User: The target is an ArnR1-like winged helix-turn-helix protein from a Candidatus Bathyarchaeota archaeon: MAVNKSSGNSHRGRLDIISDILEASRRKVRKTQLMYRCNLSFKQVEHYLGFLLERKLLCHVDGDPCTFKITSKGERFLQAYKSLLRLMG

The starting binder is a nanobody: QVQLQESGGGLVQAGGSLRLSCAASGRTDSIYAMGWFRQAPGKEREFVAAVLLDSGRTYYADSVKGRFTISRDNAKNTVFLQMNSLKPEDTAVYYCAGFELSIDVDDVIPEFYWGKGTQVTVSS

Backbone model:
């Protein structure tokens, strides 16, 4: 039986989810692709996209409100987060 | 700024228990994780346990799994380390740590806050 990725999400923290979204958005991506790739419900993806756009970790591309890509600030977030995880072993 | 205040250290016989506390004060609303590190004489500081304040997910070093439990209060301003079945090799200075990622206008900066440490000595 295939492992349900949604079960894994119940144990992820907010930073893990943000990191997953930013990793998936290194190339431009659409909202539905993020839902599938990151194991997110519609409510979750709307919530995290709002946060990421507000903090400028993610941006819209091609003038399309449904297409996103990581910013340089988002890349720095990923680097900082990985450094934090190294301290936790 | 975040300030961390530790308590609960002391001398205990092998097989005994201690409970460490760490209270965070100041601007605590952006702290994402809190935890414990320890440093024995002549050794590097090592990770012991941590909890993510959002999810409650916990992490433990292999050497303490099953013996130590990290927990937090409802306000997520205080974390506890329950240390059971203590061994002489658990003797160390225990440091509370707070972790945040500050997202300002132009940058993302990890911020690390350390307590002053509390001595735990386990006699054989």
């Amino acid at each position: 039986m295939a492992v349900n990725k949604s079960s894994g999400n119940s144990h992820r923290g907010r930073l893990d989810i943000i990191s997953d979204i930013l990793e998936a958005s290194r190339r431009k991506v659409r909202k539905t692709q993020l839902m599938y790739r990151c194991n997110l419900s519609f409510k979750q993806v709307e919530h995290y996209l709002g946060f990421l756009l507000e903090r400028k970790l993610l941006c819209h591309v091609d003038g399309d409100p449904c297409t996103f890509k990581i910013t340089s600030k988002g890349e720095r977030f990923l680097q900082a987060y990985k450094s934090l995880l190294r301290l936790m072993g | 700024q975040v300030q961390l205040q530790e308590s609960g250290g002391g001398l205990v016989q092998a097989g005994g228990s201690l409970r460490l506390s760490c209270a965070a004060s100041g601007r605590t609303d952006s702290i994402y994780a809190m935890g414990w590190f320890r440093q024995a004489p002549g050794k590097e500081r090592e990770f012991v346990a941590a909890v993510l304040l959002d999810s409650g997910r916990t992490y433990y070093a292999d050497s303490v799994k099953g013996r130590f439990t990290i927990s937090r209060d409802n306000a997520k301003n205080t974390v506890f380390l329950q240390m059971n079945s203590l061994k002489p090799e658990d003797t160390a200075v225990y440091y509370c740590a707070g972790f945040e990622l500050s997202i300002d206008v132009d940058d993302v900066i990890p911020e690390f806050y350390w307590g002053k440490g509390t001595q735990v000595t386990v006699s054989s």

How does it sit on the target?

Advisor: The prediction finds no reliable placement for it. Structures and outcomes here are all computed, with nothing measured in a lab. Numbering runs sequentially along each chain, without an antibody scheme. Substitutions are always in the binder, and each variant is built on and compared with the baseline, the best design so far.

User: Does V105P improve binding?

Advisor: No, predicted binding is neither better nor worse. The variant does settle into a pose, with the backbone of P105 in CDR3 hydrogen-bonding to target K73, but the starting design remains the baseline.

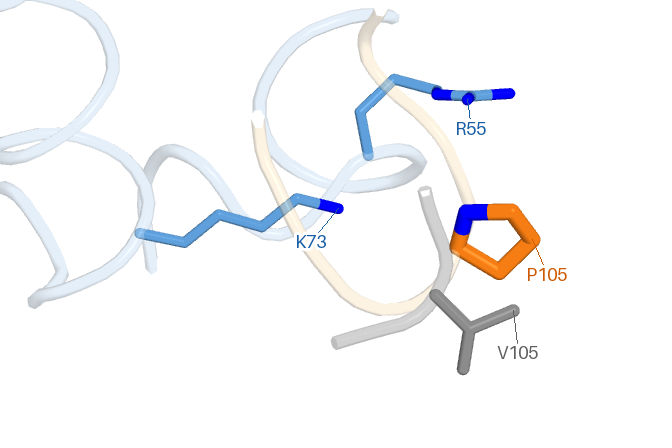
V105P near target R55 and K73, with the old binder overlaid on the new pose, the old side chain gray, the new one orange and target residues blue. These views use one predicted model apiece and draw its polar contacts as dashes; a bond that most other predictions lack is treated as absent in the text.

User: Does V105T improve recognition of the target?

Advisor: No, modelled recognition is unaffected. Threonine keeps valine's branched shape and adds a hydroxyl, and the binder still has no dependable pose. The baseline stays.

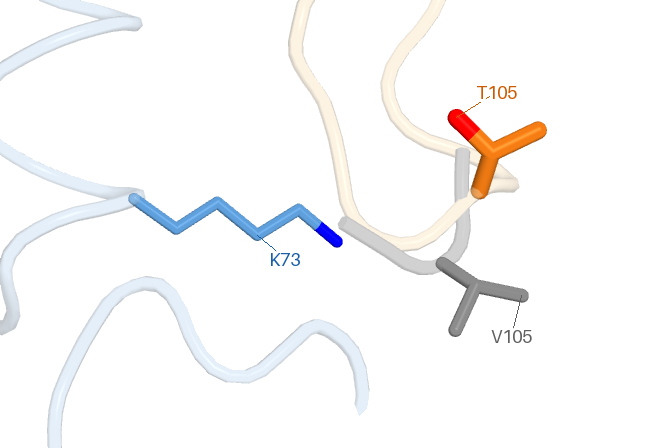
V105T beside target K73.

User: Predict the effect of S55T+V105L on complex formation.

Advisor: Complex formation is predicted to be favored, and this becomes the baseline. The binder now has a defined pose: T55 in CDR2 rests against target H11, and the L105 backbone hydrogen-bonds to target K73. Threonine's extra methyl may help, but neither substitution can be credited alone. P105 also bonds to K73 without a gain, so that bond is probably not enough.

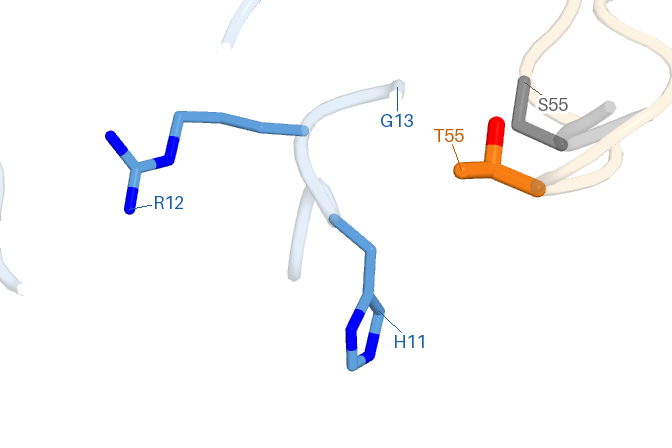
S55T with target H11, R12 and G13.

User: What's the binding verdict on I31Q?

Advisor: Unfavorable: much weaker predicted binding, so I31 stays. This CDR1 residue only grazes target R14, yet with glutamine the pose becomes uncertain. So small a contact does not explain the loss.

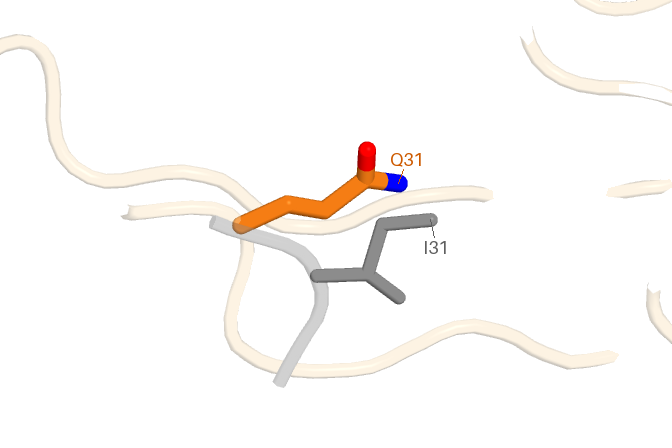
I31Q, with no target residue close enough to draw.

User: Is F99H a gain or a loss?

Advisor: Seemingly a large loss in predicted binding. F99 in CDR3 lies against target L84, whereas the histidine variant cannot be placed reliably. A smaller, polar ring probably suits that leucine poorly. F99 is kept.

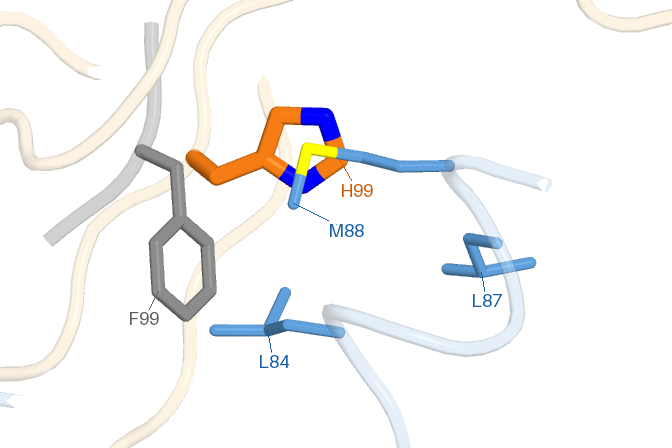
F99H with target L84, L87 and M88.

User: Does L52E+D54E+D104S improve binding?

Advisor: Yes, a predicted improvement, and all three enter the baseline. In CDR2, L52 skims target D16 and M88, while its replacement E52 puts a negative charge near D16, normally a liability. E54 gives up the salt bridge D54 makes with target R14, keeps the hydrogen bond to that residue's backbone, and packs against G13 and R14. In CDR3, S104 retains the backbone bond to target K73.

The pose also shifts: binder L105 gains contact with target R55, while binder Y32 and P110 leave target R14 and A80, respectively. With so much changing, the source of the gain is unclear.

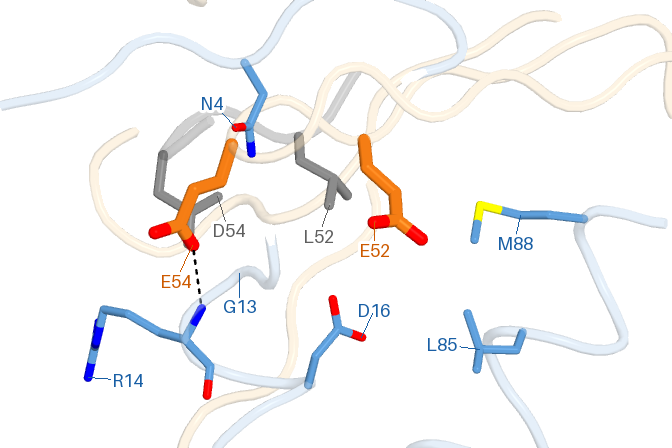
D54E and L52E with target G13, R14, D16 and M88.

User: Does A50P+S104T+F112I improve recognition?

Advisor: No, predicted recognition is about the same, so the baseline holds. P50 in CDR2 contacts target M88 just as alanine does, and T104 keeps the backbone bond to K73. In CDR3, F112 touches target L84 and L87 but I112 only L87, while binder P110 regains target A80. The substitutions may each be tolerated, or their effects may cancel.

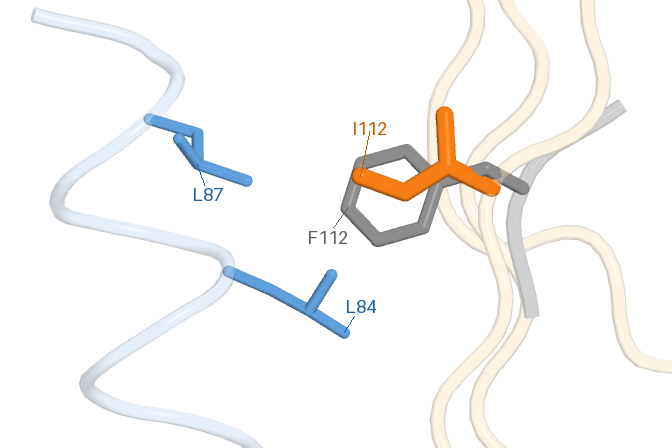
F112I with target L84 and L87.

User: Predict the effect of R57D on complex formation.

Advisor: Complex formation is predicted to be strongly disfavored. R57 in CDR2 forms a salt bridge with target D16, and with aspartate there is no trustworthy pose. Reversing the charge likely turns attraction into repulsion, with binder E52 already near D16. R57 stays.

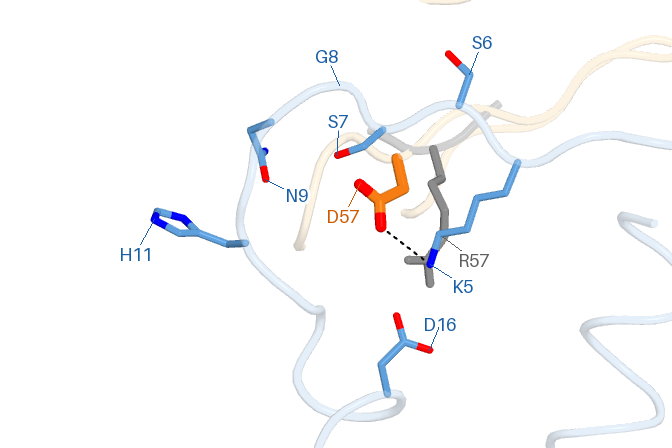
R57D with target N9, H11 and D16.

User: What's the verdict on D107Q?

Advisor: Unfavorable: far weaker modelled binding. D107 in CDR3 pairs with target R76 in a salt bridge, and the glutamine variant has no settled pose. Glutamine can hydrogen-bond but is neutral and longer, which suggests that aspartate's charge, and perhaps its reach, matters. D107 is retained.

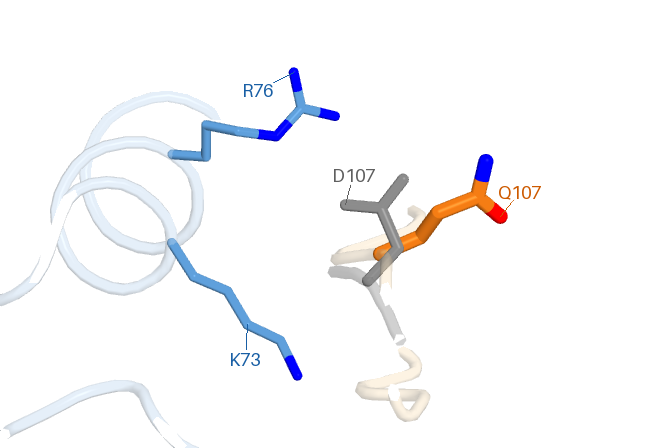
D107Q with target K73 and R76.

User: Is D106W a gain or a loss?

Advisor: Seemingly a loss in predicted binding, so D106 stays. In CDR3, D106 brushes target K73, whereas W106 brushes R76, and binder L105 loses its packing on target R55. The bulky ring finds little to rest on, and removing a negative charge near a lysine may also cost something.

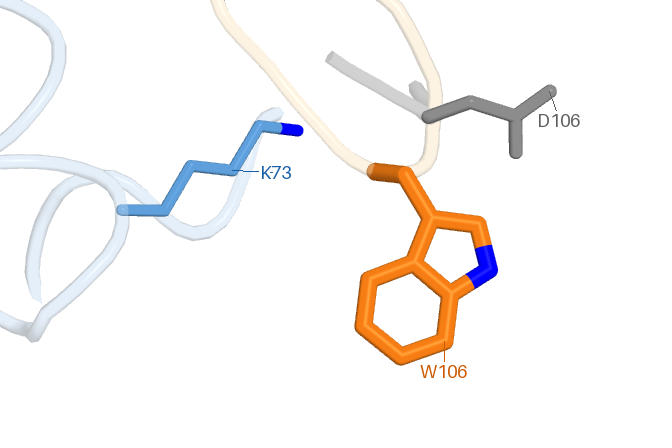
D106W beside target K73.

User: Does L101F+S104Q improve binding?

Advisor: No, a large predicted regression, and the baseline stands. L101 in CDR3 nestles among target L15, F77, Y81 and L84, and the S104 backbone bonds to K73. The variant has no reliable pose. Phenylalanine may be too bulky for that hydrophobic pocket, though a contribution from Q104 cannot be excluded.

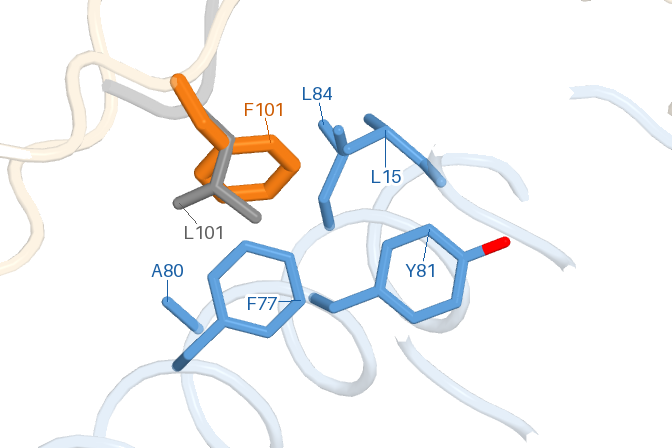
L101F with target L15, F77, A80, Y81 and L84.

User: Does Y32R+L101H improve recognition?

Advisor: No, predicted recognition worsens sharply, and neither is kept. Y32 in CDR1 lies on target L15, L84 and M88, next to the pocket L101 fills. With both replaced, the pose becomes uncertain. A charged side chain and a polar one probably suit this greasy surface badly, but their effects cannot be separated.

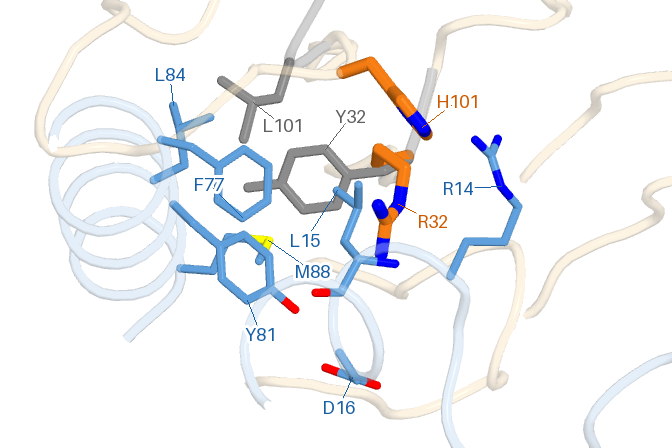
L101H and Y32R, overlaid on the earlier pose, with target L15, F77, Y81, L84 and M88.

User: Predict the effect of Y32F on complex formation.

Advisor: Complex formation is predicted to be strongly favored, giving a new baseline. F32 keeps tyrosine's contacts with target L15, L84 and M88 and adds Y81, while binder P110 regains target A80. Only a hydroxyl is removed. Burying a polar group without a partner is costly, so the plain ring probably settles more easily into this hydrophobic patch.

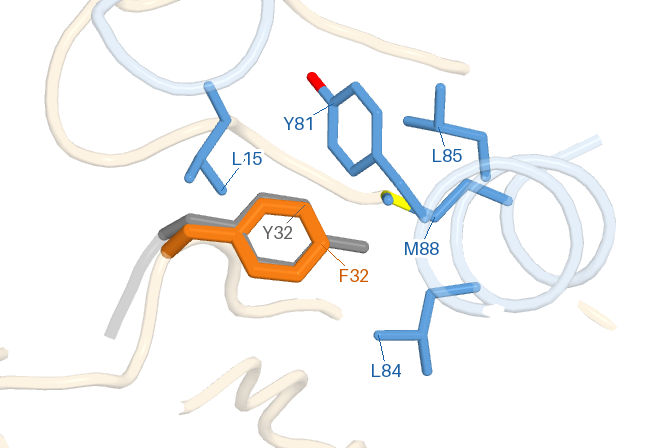
Y32F with target L15, Y81, L84, L85 and M88.

User: What's the verdict on F112V?

Advisor: Favorable: stronger predicted binding, and V112 joins the baseline. F112 presses on target L87, while valine only skims L84 and L87. Those lighter contacts do not explain the gain. Less bulk might let neighboring residues seat better, although the earlier variant containing I112 shows no net benefit.

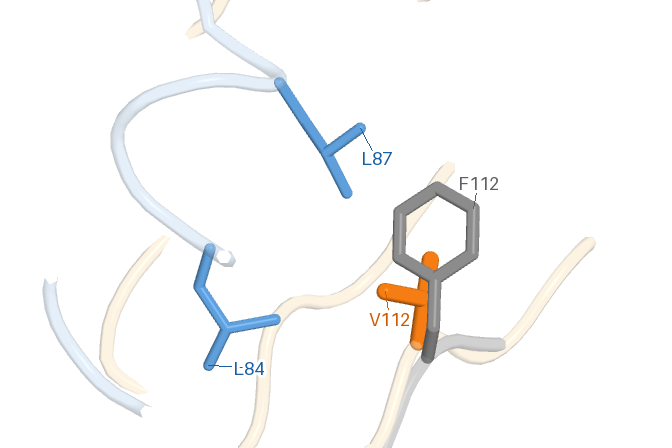
F112V with target L84 and L87.

User: Is T55I+V112N a gain or a loss?

Advisor: Seemingly a loss in predicted binding, so the baseline is unchanged. T55 rests on target H11, whereas I55 lies against R12 and G13. N112 grazes target L84 and L87 as valine does, but binder P110 loses contact with L84. A polar amide beside leucines or the altered CDR2 packing could be responsible.

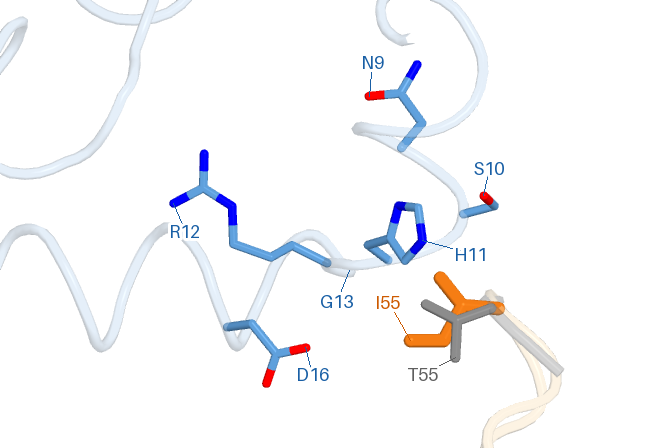
T55I with target H11, R12 and G13.

User: Does I103R+D106S+P110G improve binding?

Advisor: No, a large predicted regression, and none is kept. In the baseline's CDR3, I103 packs against target F51, R55, L57 and F77, and its backbone hydrogen-bonds to R55. D106 brushes target K73, and P110 sits on A80 and L84. The variant cannot be placed with confidence. Arginine brings charge into a largely hydrophobic site beside target R55, serine removes a negative charge, and glycine sacrifices proline's packing and rigidity. Any of these could contribute.

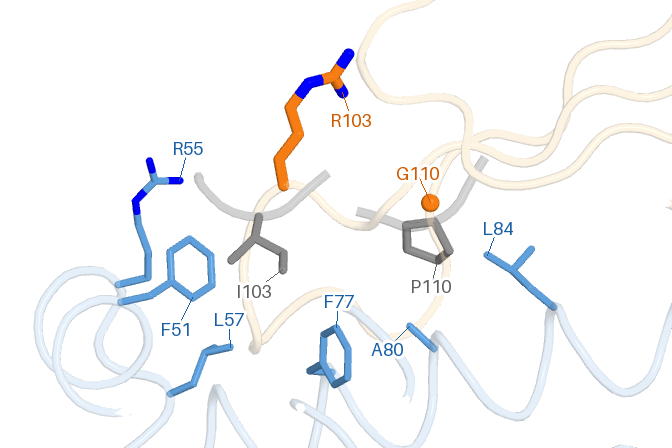
I103R and P110G, overlaid on the earlier pose, with target F51, R55, L57, F77, A80 and L84.

User: Which design is best overall?

Advisor: The one carrying Y32F+L52E+D54E+S55T+D104S+V105L+F112V, which has a confidently modelled interface and far better predicted binding than the start.

Its sequence is: QVQLQESGGGLVQAGGSLRLSCAASGRTDSIFAMGWFRQAPGKEREFVAAVELETGRTYYADSVKGRFTISRDNAKNTVFLQMNSLKPEDTAVYYCAGFELSISLDDVIPEVYWGKGTQVTVSS

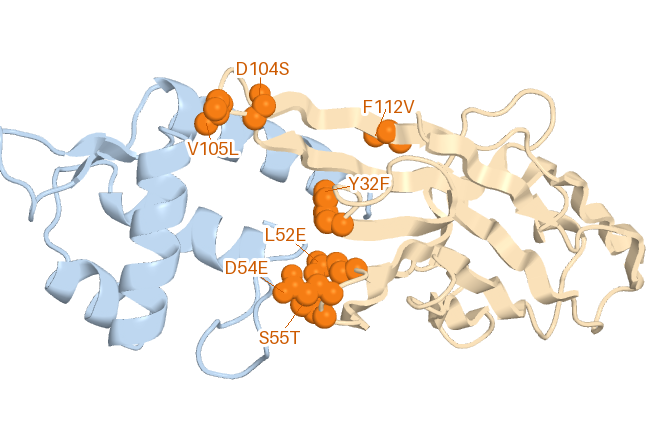
The final complex, with the target pale blue, the binder pale orange and side chains that differ from the start as orange spheres.

User: What does this target want from a binder?

Advisor: The predictions favor nonpolar side chains over the target's helical face. Binder F32, F99 and L101 together cover target L15, F77, Y81, L84, L87 and M88, with the clearest single gain coming from phenylalanine in place of tyrosine at 32. Binder I103, V108 and P110 extend that surface toward target F51, L57 and A80, while framework F37 and F47 meet target L87 and M88. At binder position 112, valine does better than phenylalanine.

Around this core, the predictions favor two salt bridges: binder R57 to target D16, and binder D107 to target R76. Binder E54 hydrogen-bonds to the target R14 backbone, and the CDR3 backbone bonds to target R55 and K73, though these bonds are not tested in isolation.

They argue against breaking either salt bridge, placing histidine at 99, tryptophan at 106 or glutamine at 31. Polar or charged residues at 32, 101 and 103, and extra bulk at 101, also look best avoided, although that evidence comes only from combined substitutions.